Researcher: Let's go through the nanobody designed against a histidine phosphatase family protein from Weeksellaceae. These are the starting sequences.

Target: MKNLFLMRHAKSKWNENVSDQFRSITEIGEFKTKKIANYIHQNFELKFDKIFSSKAVRAKETSLLVKPILFPNQTIHIEDDLYTFSHYLLDKWIRNLDNELQNVLIFGHNPAFTDITNQLGNDMIYNLSTSGFVWIQFDSDDWKSIQKGKTIKIILPKEIK

Starting nanobody: EVKLVESGGGLVQPGGSLRLSCAASGSIFLFASMGWYRQTPGKQRDLVADILSLGLPYYGDSVKGRFTISRDNTKNTVYLQMNSLKPEDTAVYYCYGVDSGENRYWGQGTQVTVSS

Here is the predicted structure of the unmutated complex.
């Protein structure tokens, strides 16, 4: 049994004098991220074998906000290849995960995350908003051979009080 | 109102070359990523090449070494130089872009046909 957890990075600043990789998150993005992380903590007993983040500043910042709430004692592993907007490249990355890992959380980007949710899960979404969370479960022992899985939960910040 | 406009497709013999270009119109922002996908009838779109705003390229396995992607950020334009073309490269090639808000854009597609 393999579990893939996705969280799209928080809402990010648009007018920074930096390239896309270095854009940081907004204060509203921080608030919404903490809100969704607290909701997950209060409603589910999730355990992760490994946590990965895109190298983009906004993804790293999002993961650091979530860490004290959902995985306080675990390391966030920065992955250059998770800085991608392509579900094709993201799918390749997922299928190359170590099979010893059963429960994997990744922080990353749209449209890759929306598309992977629709490709690999059984619930279709129009858009995974910033700080949105997805949990997909696969009946497989091997990441490389995963087929369409079951979408256990999709949690969006605007759905939470 | 943002549009991706492709050009450069056509008919070419095996071993020949084509250069595709794709320009973003109606946009004042720099795309975080631009690239190309291709589709043959009855199949899903496959990644051909992708290039980040900092110029880092990525290639699909079937085109690595034969195709070169580049971009001109001042014109918000992406190029695909296709060398050593094979009949299996025959497809509709779609320009692809992702803006800073992570919104996706597709071009209309341009036909590339490799046939003697």
């Amino acid at each position: 049994m393999k579990n893939l957890f996705l969280m799209r990075h928080a809402k990010s600043k648009w007018n920074e004098n930096v390239s896309d990789q270095f854009r940081s998150i907004t204060e509203i993005g921080e608030f919404k991220t903490k809100k969704i992380a607290n909701y997950i903590h209060q409603n589910f007993e999730l355990k992760f074998d490994k946590i990965f983040s895109s190298k983009a500043v906004r993804a790293k910042e999002t993961s650091l906000l979530v860490k004290p709430i959902l995985f306080p004692n675990q390391t966030i592993h920065i992955e250059d290849d998770l800085y991608t907007f392509s579900h094709y490249l993201l799918d390749k990355w997922i299928r190359n995960l170590d099979n010893e890992l059963q429960n994997v959380l990744i922080f990353g980007h749209n449209p890759a995350f929306t598309d992977i949710t629709n490709q690999l899960g059984n619930d279709m979404i129009y858009n995974l908003s910033t700080s949105g969370f997805v949990w997909i479960q696969f009946d497989s022992d091997d990441w490389k051979s995963i087929q369409k899985g079951k979408t256990i939960k999709i949690i969006l910040p605007k759905e939470i009080k | 109102e943002v549009k991706l406009v492709e050009s450069g497709g056509g008919l070419v013999q095996p071993g020949g070359s084509l250069r595709l270009s794709c320009a973003a119109s109606g946009s004042i922002f720099l795309f975080a990523s631009m690239g190309w996908y291709r589709q043959t009838p009855g199949k899903q779109r496959d990644l051909v090449a992708d290039i980040l705003s900092l110029g880092l390229p990525y290639y699909g396995d079937s085109v690595k070494g034969r195709f070169t992607i580049s971009r001109d950020n001042t014109k918000n334009t992406v190029y695909l130089q296709m060398n050593s073309l094979k009949p299996e490269d025959t497809a509709v090639y779609y320009c692809y872009g992702v803006d800073s808000g992570e919104n996706r854009y597709w071009g209309q597609g341009t036909q590339v046909t490799v046939s003697s």

How does this design sit before anything changes?

Modeller: Everything here, poses and outcomes alike, is a structure prediction model's output, and no experiment has checked it. In the predicted pose, the binder's CDR3 does much of the work. Its Glu102 forms salt bridges with the target's Arg8 and Arg58, and hydrogen bonds with His9, His109 and the backbone of Asn110. Nearby, Arg104 pairs with the target's Asp115 and rests on Pro111. The target's Phe85 is a greasy centrepiece, touched by binder residues Ala32 and Ser33 in CDR1, Leu52 in CDR2 and Val98 in CDR3. At the edge, the binder's Leu47 and Tyr58 cover the target's Leu89, while framework Asp61 pairs with Lys92.

Researcher: Suppose Tyr58 to Asn, in CDR2, and Asp99 to Leu, in CDR3, are present together. Would this mutant become a poorer binder of the target?

Modeller: No, a better one is predicted, so both changes enter the baseline. The contacts don't explain the gain. Asn58 still packs against the target's Leu89, as Tyr58 did, and residue 99 has no steady partner before or after. Nor can we tell which change helps.

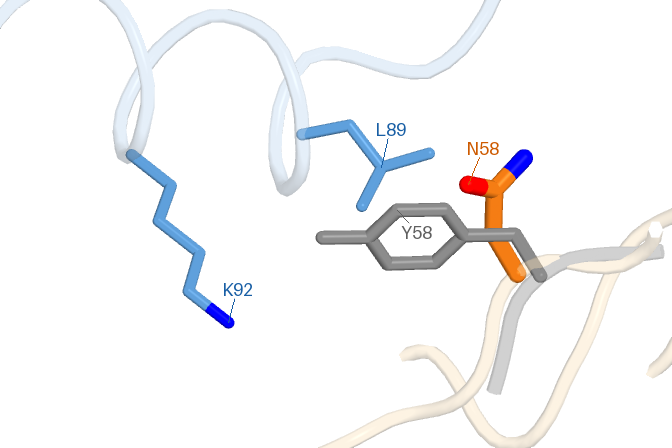
Tyr58 to Asn, with the old side chain in gray, the new one in orange and the target's Leu89 and Lys92 in blue. Each close-up shows one of several predicted models, with close polar atoms joined by dashes; the text follows the consensus of the predictions, so the two can differ.

Researcher: Now evaluate Ala32 to Ile in CDR1: better binder, worse binder, or equivalent?

Modeller: Worse, and by a wide margin in the prediction; the baseline stays. Ala32 nestles against the target's Asp20 and Phe85. With Ile32 the model can't settle on a trustworthy pose, so there are no new contacts to compare. Perhaps the larger side chain is hard to fit in this particular background.

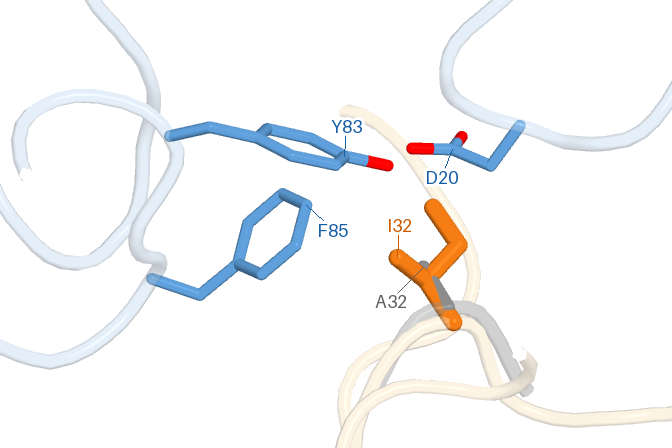
Ala32 to Ile, laid onto the earlier design's pose, near the target's Asp20, Tyr83 and Phe85.

Researcher: We're deciding which designs to keep. Should a mutant with Phe29 to Leu and Ser33 to Gly in CDR1, Asp50 to Ser in CDR2 and Ser100 to Lys in CDR3 bind the target worse than the baseline?

Modeller: Yes, far worse by prediction, and it is dropped. The binding pose is no longer reliable. In the baseline, Ser33 touches the target's Phe85, while Ser100 packs against Trp14 and Arg23 and makes a backbone hydrogen bond to Arg23. Asp50 has only marginal contact, and Phe29 nothing steady. A positive lysine beside Arg23 could be repelled, but with four changes at once the blame can't be assigned.

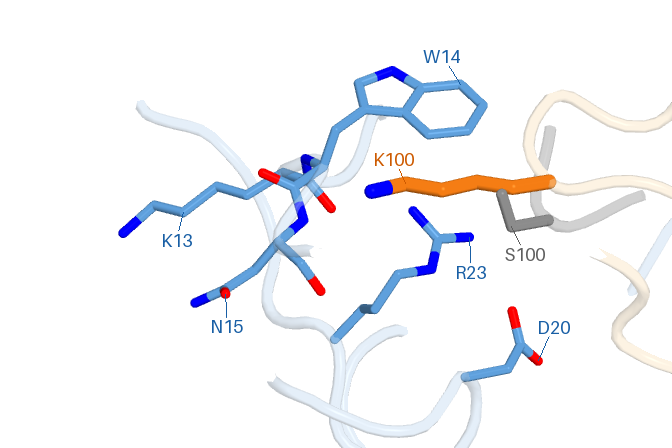
Ser100 to Lys, laid onto the earlier design's pose, with the target's Trp14, Asp20 and Arg23 among the residues drawn.

Researcher: Does combining Ala32 to Ile with Leu56 to Lys, in CDR2, improve binding, or is it a liability?

Modeller: It's a liability, and a large one in the prediction, so the baseline is unchanged. Again no dependable pose emerges. Ala32 gives up its known place against the target's Asp20 and Phe85, whereas Leu56 had no steady contact to lose. Ile32 also failed without Lys56, so the lysine at least doesn't rescue it.

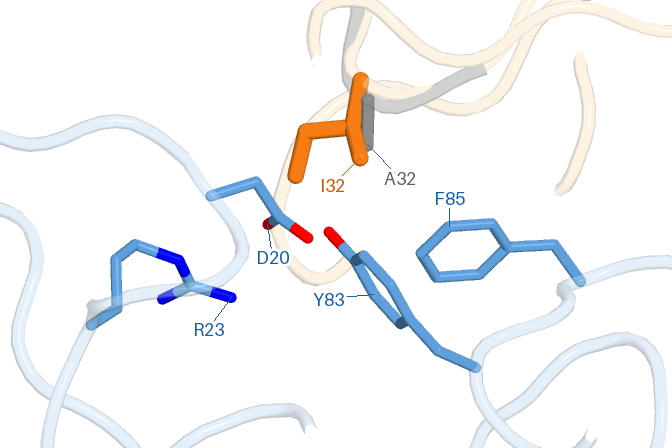
Ala32 to Ile, laid onto the earlier design's pose, near the target's Asp20, Arg23, Tyr83 and Phe85.

Researcher: Suppose Phe31 to Tyr and Ala32 to Gly in CDR1, plus Val98 to Asn and Glu102 to Asp in CDR3, were present. Would the binder become a poorer one?

Modeller: Yes, much poorer, as modelled, and it isn't carried forward. The pose can't be trusted. Two busy CDR3 positions change here: Val98, which packs on the target's Phe85 and Pro111, and Glu102, which grips Arg8 and Arg58. Aspartate keeps the negative charge but is shorter, so it may not reach all of Glu102's partners. That remains a guess, since the four changes aren't separated.

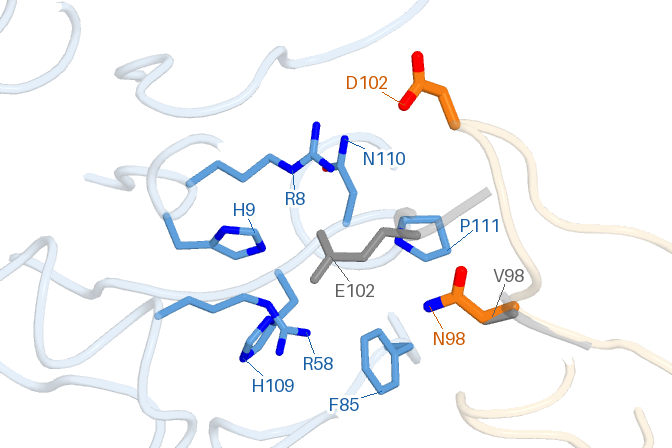
Glu102 to Asp and Val98 to Asn, laid onto the earlier design's pose, with the target's Arg8, Arg58, Phe85 and Pro111 among the residues drawn.

Researcher: Evaluate a mutant with Phe29 to Tyr in CDR1, Asp50 to Asn and Leu54 to Pro in CDR2, and Gly101 to Tyr in CDR3: better, worse, or equivalent?

Modeller: Worse, by a large predicted margin; the baseline holds. The model loses confidence in the pose. Leu54 had been resting on the target's Ser19, and Gly101 sat lightly against Arg8. Replacing glycine, which has no side chain, with bulky tyrosine may cause crowding, but any of the four changes could matter.

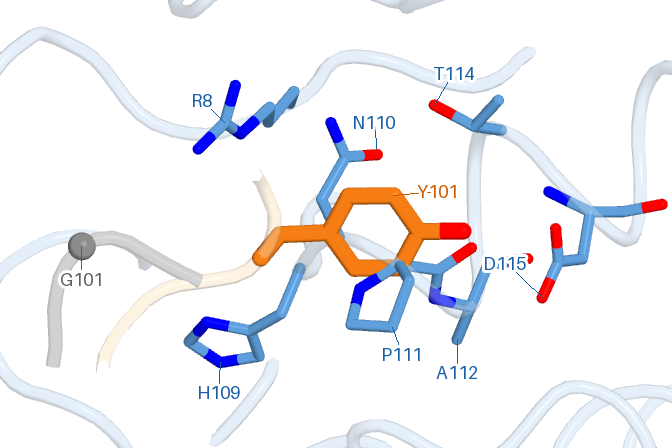
Gly101 to Tyr, laid onto the earlier design's pose, with the target's Arg8, Asn110, Pro111 and Asp115 among the residues drawn.

Researcher: May I ask whether the mutant with Phe29 to Arg in CDR1 and Ser100 to Gly in CDR3 should bind worse than the baseline?

Modeller: Yes, worse is the prediction, though it isn't a collapse. The baseline stays. Arg29 gains packing on the target's Trp14, where Phe29 had no steady contact. Gly100 keeps the backbone hydrogen bond to Arg23 but loses Ser100's packing on Trp14 and Arg23, probably because it has no side chain to offer. The pair can't be untangled further.

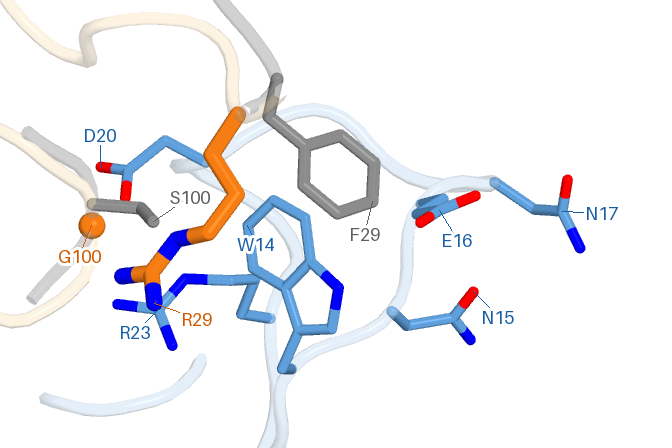
Ser100 to Gly and Phe29 to Arg, with the target's Trp14, Asp20 and Arg23 among the residues drawn.

Researcher: Does Gly101 to Asp, in CDR3, improve binding by itself, or is it a liability?

Modeller: It's a liability in the prediction, and the baseline remains. That may seem odd, because Asp101 gains salt bridges with the target's Arg8 and Arg58, and contacts His9 and Asn110. But neighbouring Glu102 loses its contacts with His9, and Ser100 loses its backbone hydrogen bond to Arg23. Asp101 also sits close to the target's Asp20, and those like charges probably repel.

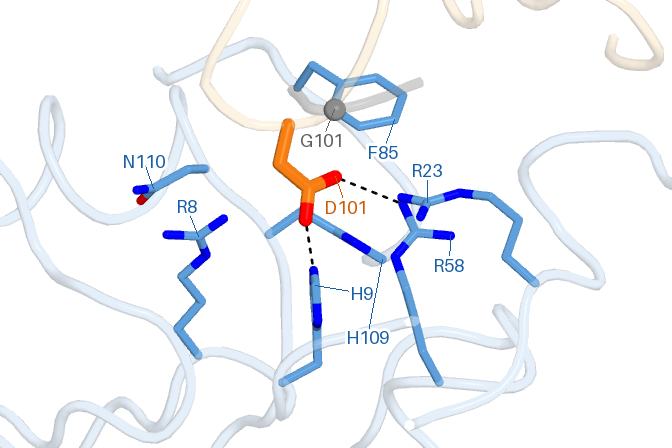
Gly101 to Asp, with the old binder laid onto the new pose and the target's Arg8, His9, Arg58 and Asn110 among the residues drawn.

Researcher: Suppose Leu56 to Lys, in CDR2, is the only change. Does the binder become a poorer one?

Modeller: No, a better one is predicted, and Lys56 joins the baseline. Neither Leu56 nor Lys56 has a steady partner on the target, so the contacts leave the gain unexplained. It does suggest that Lys56 wasn't what sank the earlier pairing with Ile32.

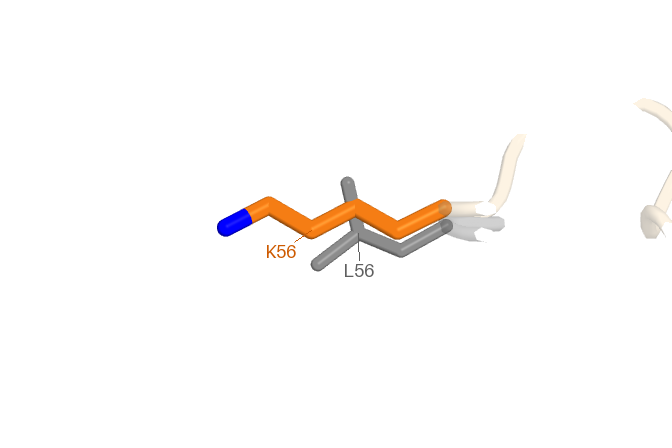
Leu56 to Lys, with no target residue close enough to be drawn.

Researcher: Evaluate Phe29 to Ile with Ala32 to Leu, both in CDR1: better binder, worse binder, or equivalent?

Modeller: Worse, and far so in the prediction; neither change is kept. Leu32 still packs on the target's Asp20 and Phe85, as Ala32 did, while Ile29 loses Phe29's faint touch on Trp14. Elsewhere, Ser33 comes away from Phe85 and Leu54 from Ser19. Extra bulk at 32 may shift its neighbours, though the change at 29 could contribute.

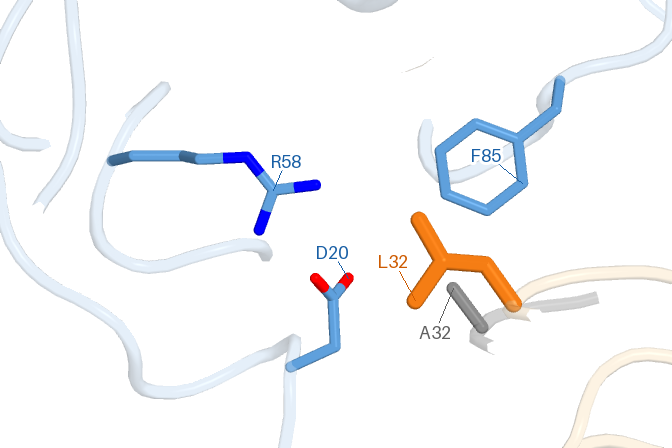
Ala32 to Leu, near the target's Asp20, Arg58 and Phe85.

Researcher: Should a mutant with Ala32 to Gly in CDR1, Ser53 to Ile in CDR2, and Val98 to Asn and Glu102 to Asp in CDR3 bind worse than the baseline?

Modeller: Yes, far worse by prediction, so it's set aside. No believable pose comes out. Three of these changes already failed alongside Phe31 to Tyr, so that tyrosine isn't needed for the failure. Ser53 had no steady contact. A plausible reason is that polar Asn98 suits the target's Phe85 and Pro111 less well than greasy Val98, but Gly32 and Asp102 are equally open to suspicion.

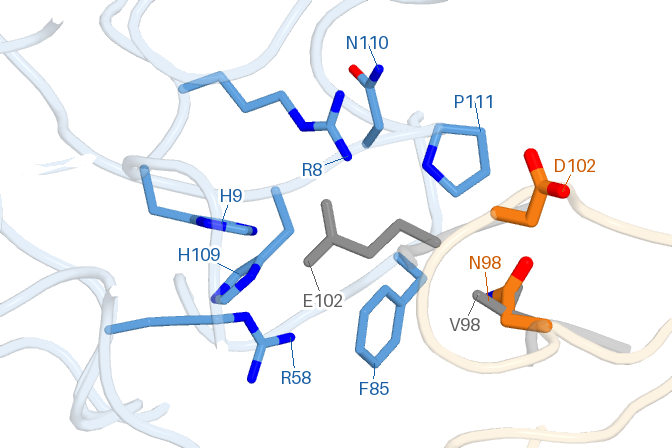
Glu102 to Asp and Val98 to Asn, laid onto the earlier design's pose, with the target's Arg8, His109, Phe85 and Pro111 among the residues drawn.

Researcher: Does Phe29 to Ser, in CDR1, with Asn58 back to Tyr, in CDR2, improve binding, or is it a liability?

Modeller: Neither; the prediction is neutral, and the baseline keeps Phe29 and Asn58. Tyr58 stays on the target's Leu89 and adds a hydrogen bond to Asp81, and Ser29 packs on Trp14. Against that, Leu54 loses Ser19. These gains and losses may roughly cancel.

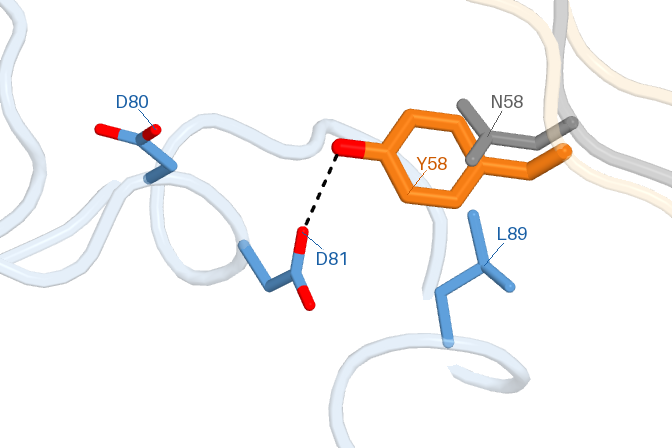
Asn58 to Tyr, near the target's Asp80, Asp81 and Leu89.

Researcher: Suppose four changes are present: Ala32 to Ile in CDR1, Leu54 to Asp in CDR2, and Tyr96 to Arg and Gly101 to Asp in CDR3. Is this a poorer binder?

Modeller: No, a better one is predicted, and all four enter the baseline. Ile32 now holds Ala32's place against the target's Asp20 and Phe85. Arg96 hydrogen-bonds to the backbone of Phe85, where Tyr96 had only light contact. Asp101 packs on Trp14, giving up Gly101's backbone hydrogen bond to Arg8, and Asp54 loses Leu54's contact with Ser19. Lys56, already present, now forms a salt bridge with Asp81, a sensible match of opposite charges. Ile32 and Asp101 each did badly alone, so their effect seems to depend on context, and no single change earns the credit.

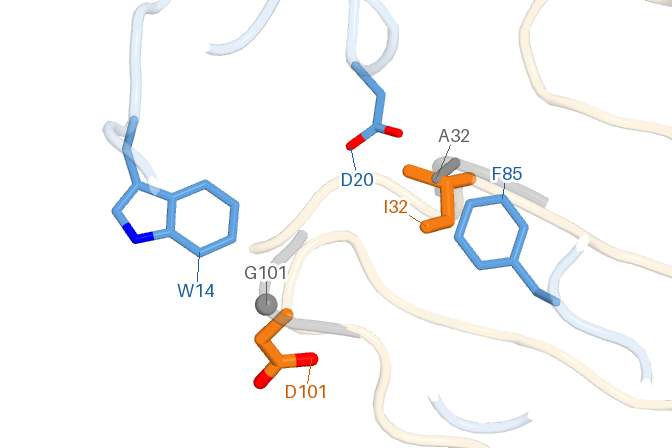
Ala32 to Ile and Gly101 to Asp, near the target's Trp14, Asp20 and Phe85.

Researcher: Evaluate Ser33 to Met in CDR1 with Arg96 to Val, Ser100 to Val and Glu102 to Tyr in CDR3: better, worse, or equivalent?

Modeller: Worse, with a large predicted drop; the baseline stands. Tyr102 still reaches the target's His9, Arg58, Phe85 and Asn110, but the salt bridges to Arg8 and Arg58 are gone, as expected when a neutral side chain replaces a negative one. Val96 loses the hydrogen bond to Phe85's backbone, Val100 loses the backbone one to Arg23, and Val98 leaves Phe85. Met33 keeps its contact with Phe85. The share of each change is unknown.

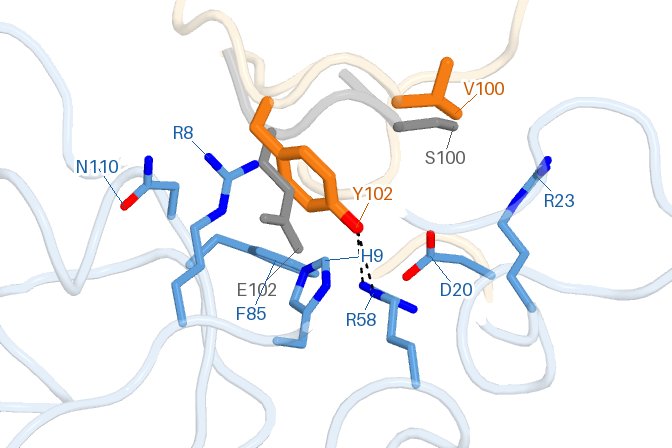
Glu102 to Tyr and Ser100 to Val, with the target's Arg8, Arg23, Arg58 and Phe85 among the residues drawn.

Researcher: Should the mutant with just Ser100 to Met and Glu102 to Tyr, both in CDR3, bind worse than the baseline?

Modeller: Yes, far worse in the prediction, and it's not kept. Tyr102 finds hydrogen bonds to the target's Arg23 and Arg58, yet without a negative charge it can't replace Glu102's salt bridges. Met100 still packs on Trp14 but loses the backbone hydrogen bond to Arg23, and Asp101 drops off Trp14. The two changes remain unseparated.

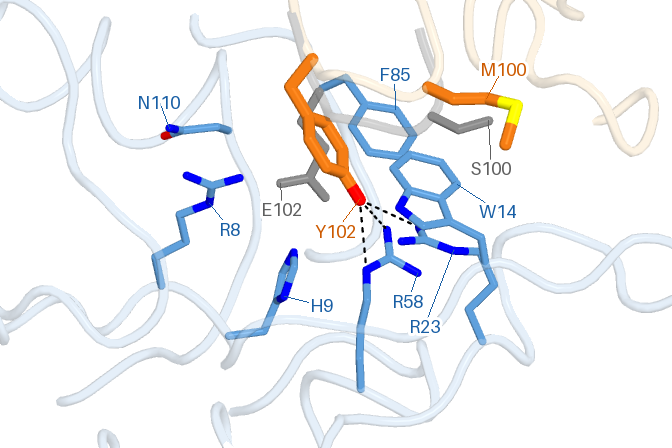
Glu102 to Tyr and Ser100 to Met, with the target's Arg8, Trp14, Arg23 and Arg58 among the residues drawn.

Researcher: Does Arg104 to Tyr, in CDR3, improve binding, or is it a liability?

Modeller: It's a liability, and a severe one by prediction; Arg104 stays. Arg104 packs on the target's Pro111 and pairs with Asp115. Neutral tyrosine can't make that salt bridge, which probably matters, since this is the only change and the pose becomes unreliable.

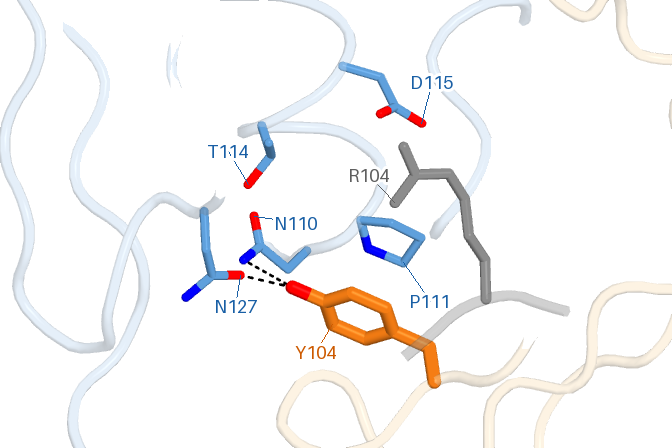
Arg104 to Tyr, with the target's Pro111 and Asp115 among the residues drawn.

Researcher: Suppose Val98 to Ile, in CDR3, were present. Would this binder become a poorer one?

Modeller: Yes, far poorer in the prediction, so Val98 is retained. It packs on the target's Phe85 and Pro111, and with Ile98 no secure pose is found. Isoleucine is just as greasy but slightly larger, so the space there may be tight.

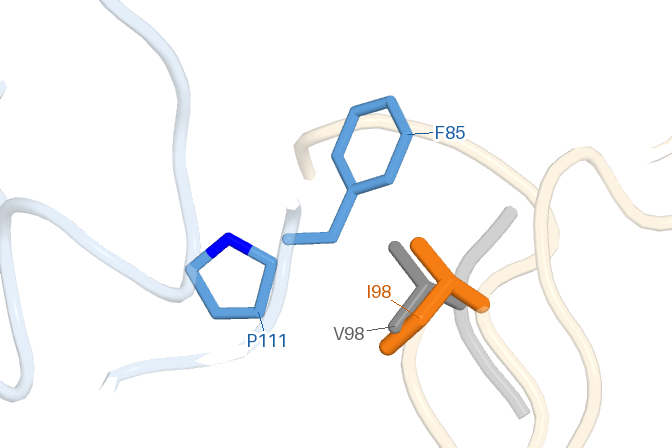
Val98 to Ile, near the target's Phe85 and Pro111.

Researcher: Which design comes out on top, then?

Modeller: The mutant that brought in Ile32, Asp54, Arg96 and Asp101, on top of Asn58, Leu99 and Lys56. It is predicted to bind far better than the starting design.

Best design: EVKLVESGGGLVQPGGSLRLSCAASGSIFLFISMGWYRQTPGKQRDLVADILSDGKPNYGDSVKGRFTISRDNTKNTVYLQMNSLKPEDTAVYYCRGVLSDENRYWGQGTQVTVSS

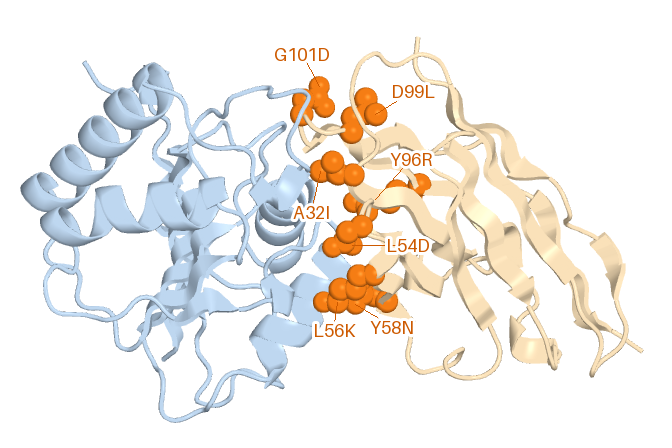
The whole final complex, with the target in pale blue, the binder in pale orange and the side chains that differ from the start as orange spheres.

Researcher: So what does this target want from a binder?

Modeller: The predictions favor a negative side chain of glutamate's length at 102, facing the target's Arg8 and Arg58; aspartate and tyrosine both fail there, though always in company. They favor a positive arginine at 104 for Asp115, and valine at 98 against Phe85 and Pro111. Those two have the clearest support, because single changes there are costly. Serine at 100 looks worth keeping for Trp14 and Arg23: lysine, glycine, valine and methionine all appear in worse mutants, though never alone.

At the rim, lysine at 56 helps by itself and can later pair with Asp81, while 58 seems to accept asparagine or tyrosine against Leu89. Arginine at 96 belongs to the best combination, but its own effect is untested. Isoleucine at 32 and aspartate at 101 are favored only in that combination, so neither should be transplanted alone. What to avoid is giving up the charge pairs, adding bulk beside Phe85 without testing it in context, or counting new contacts without checking what the neighbours lose.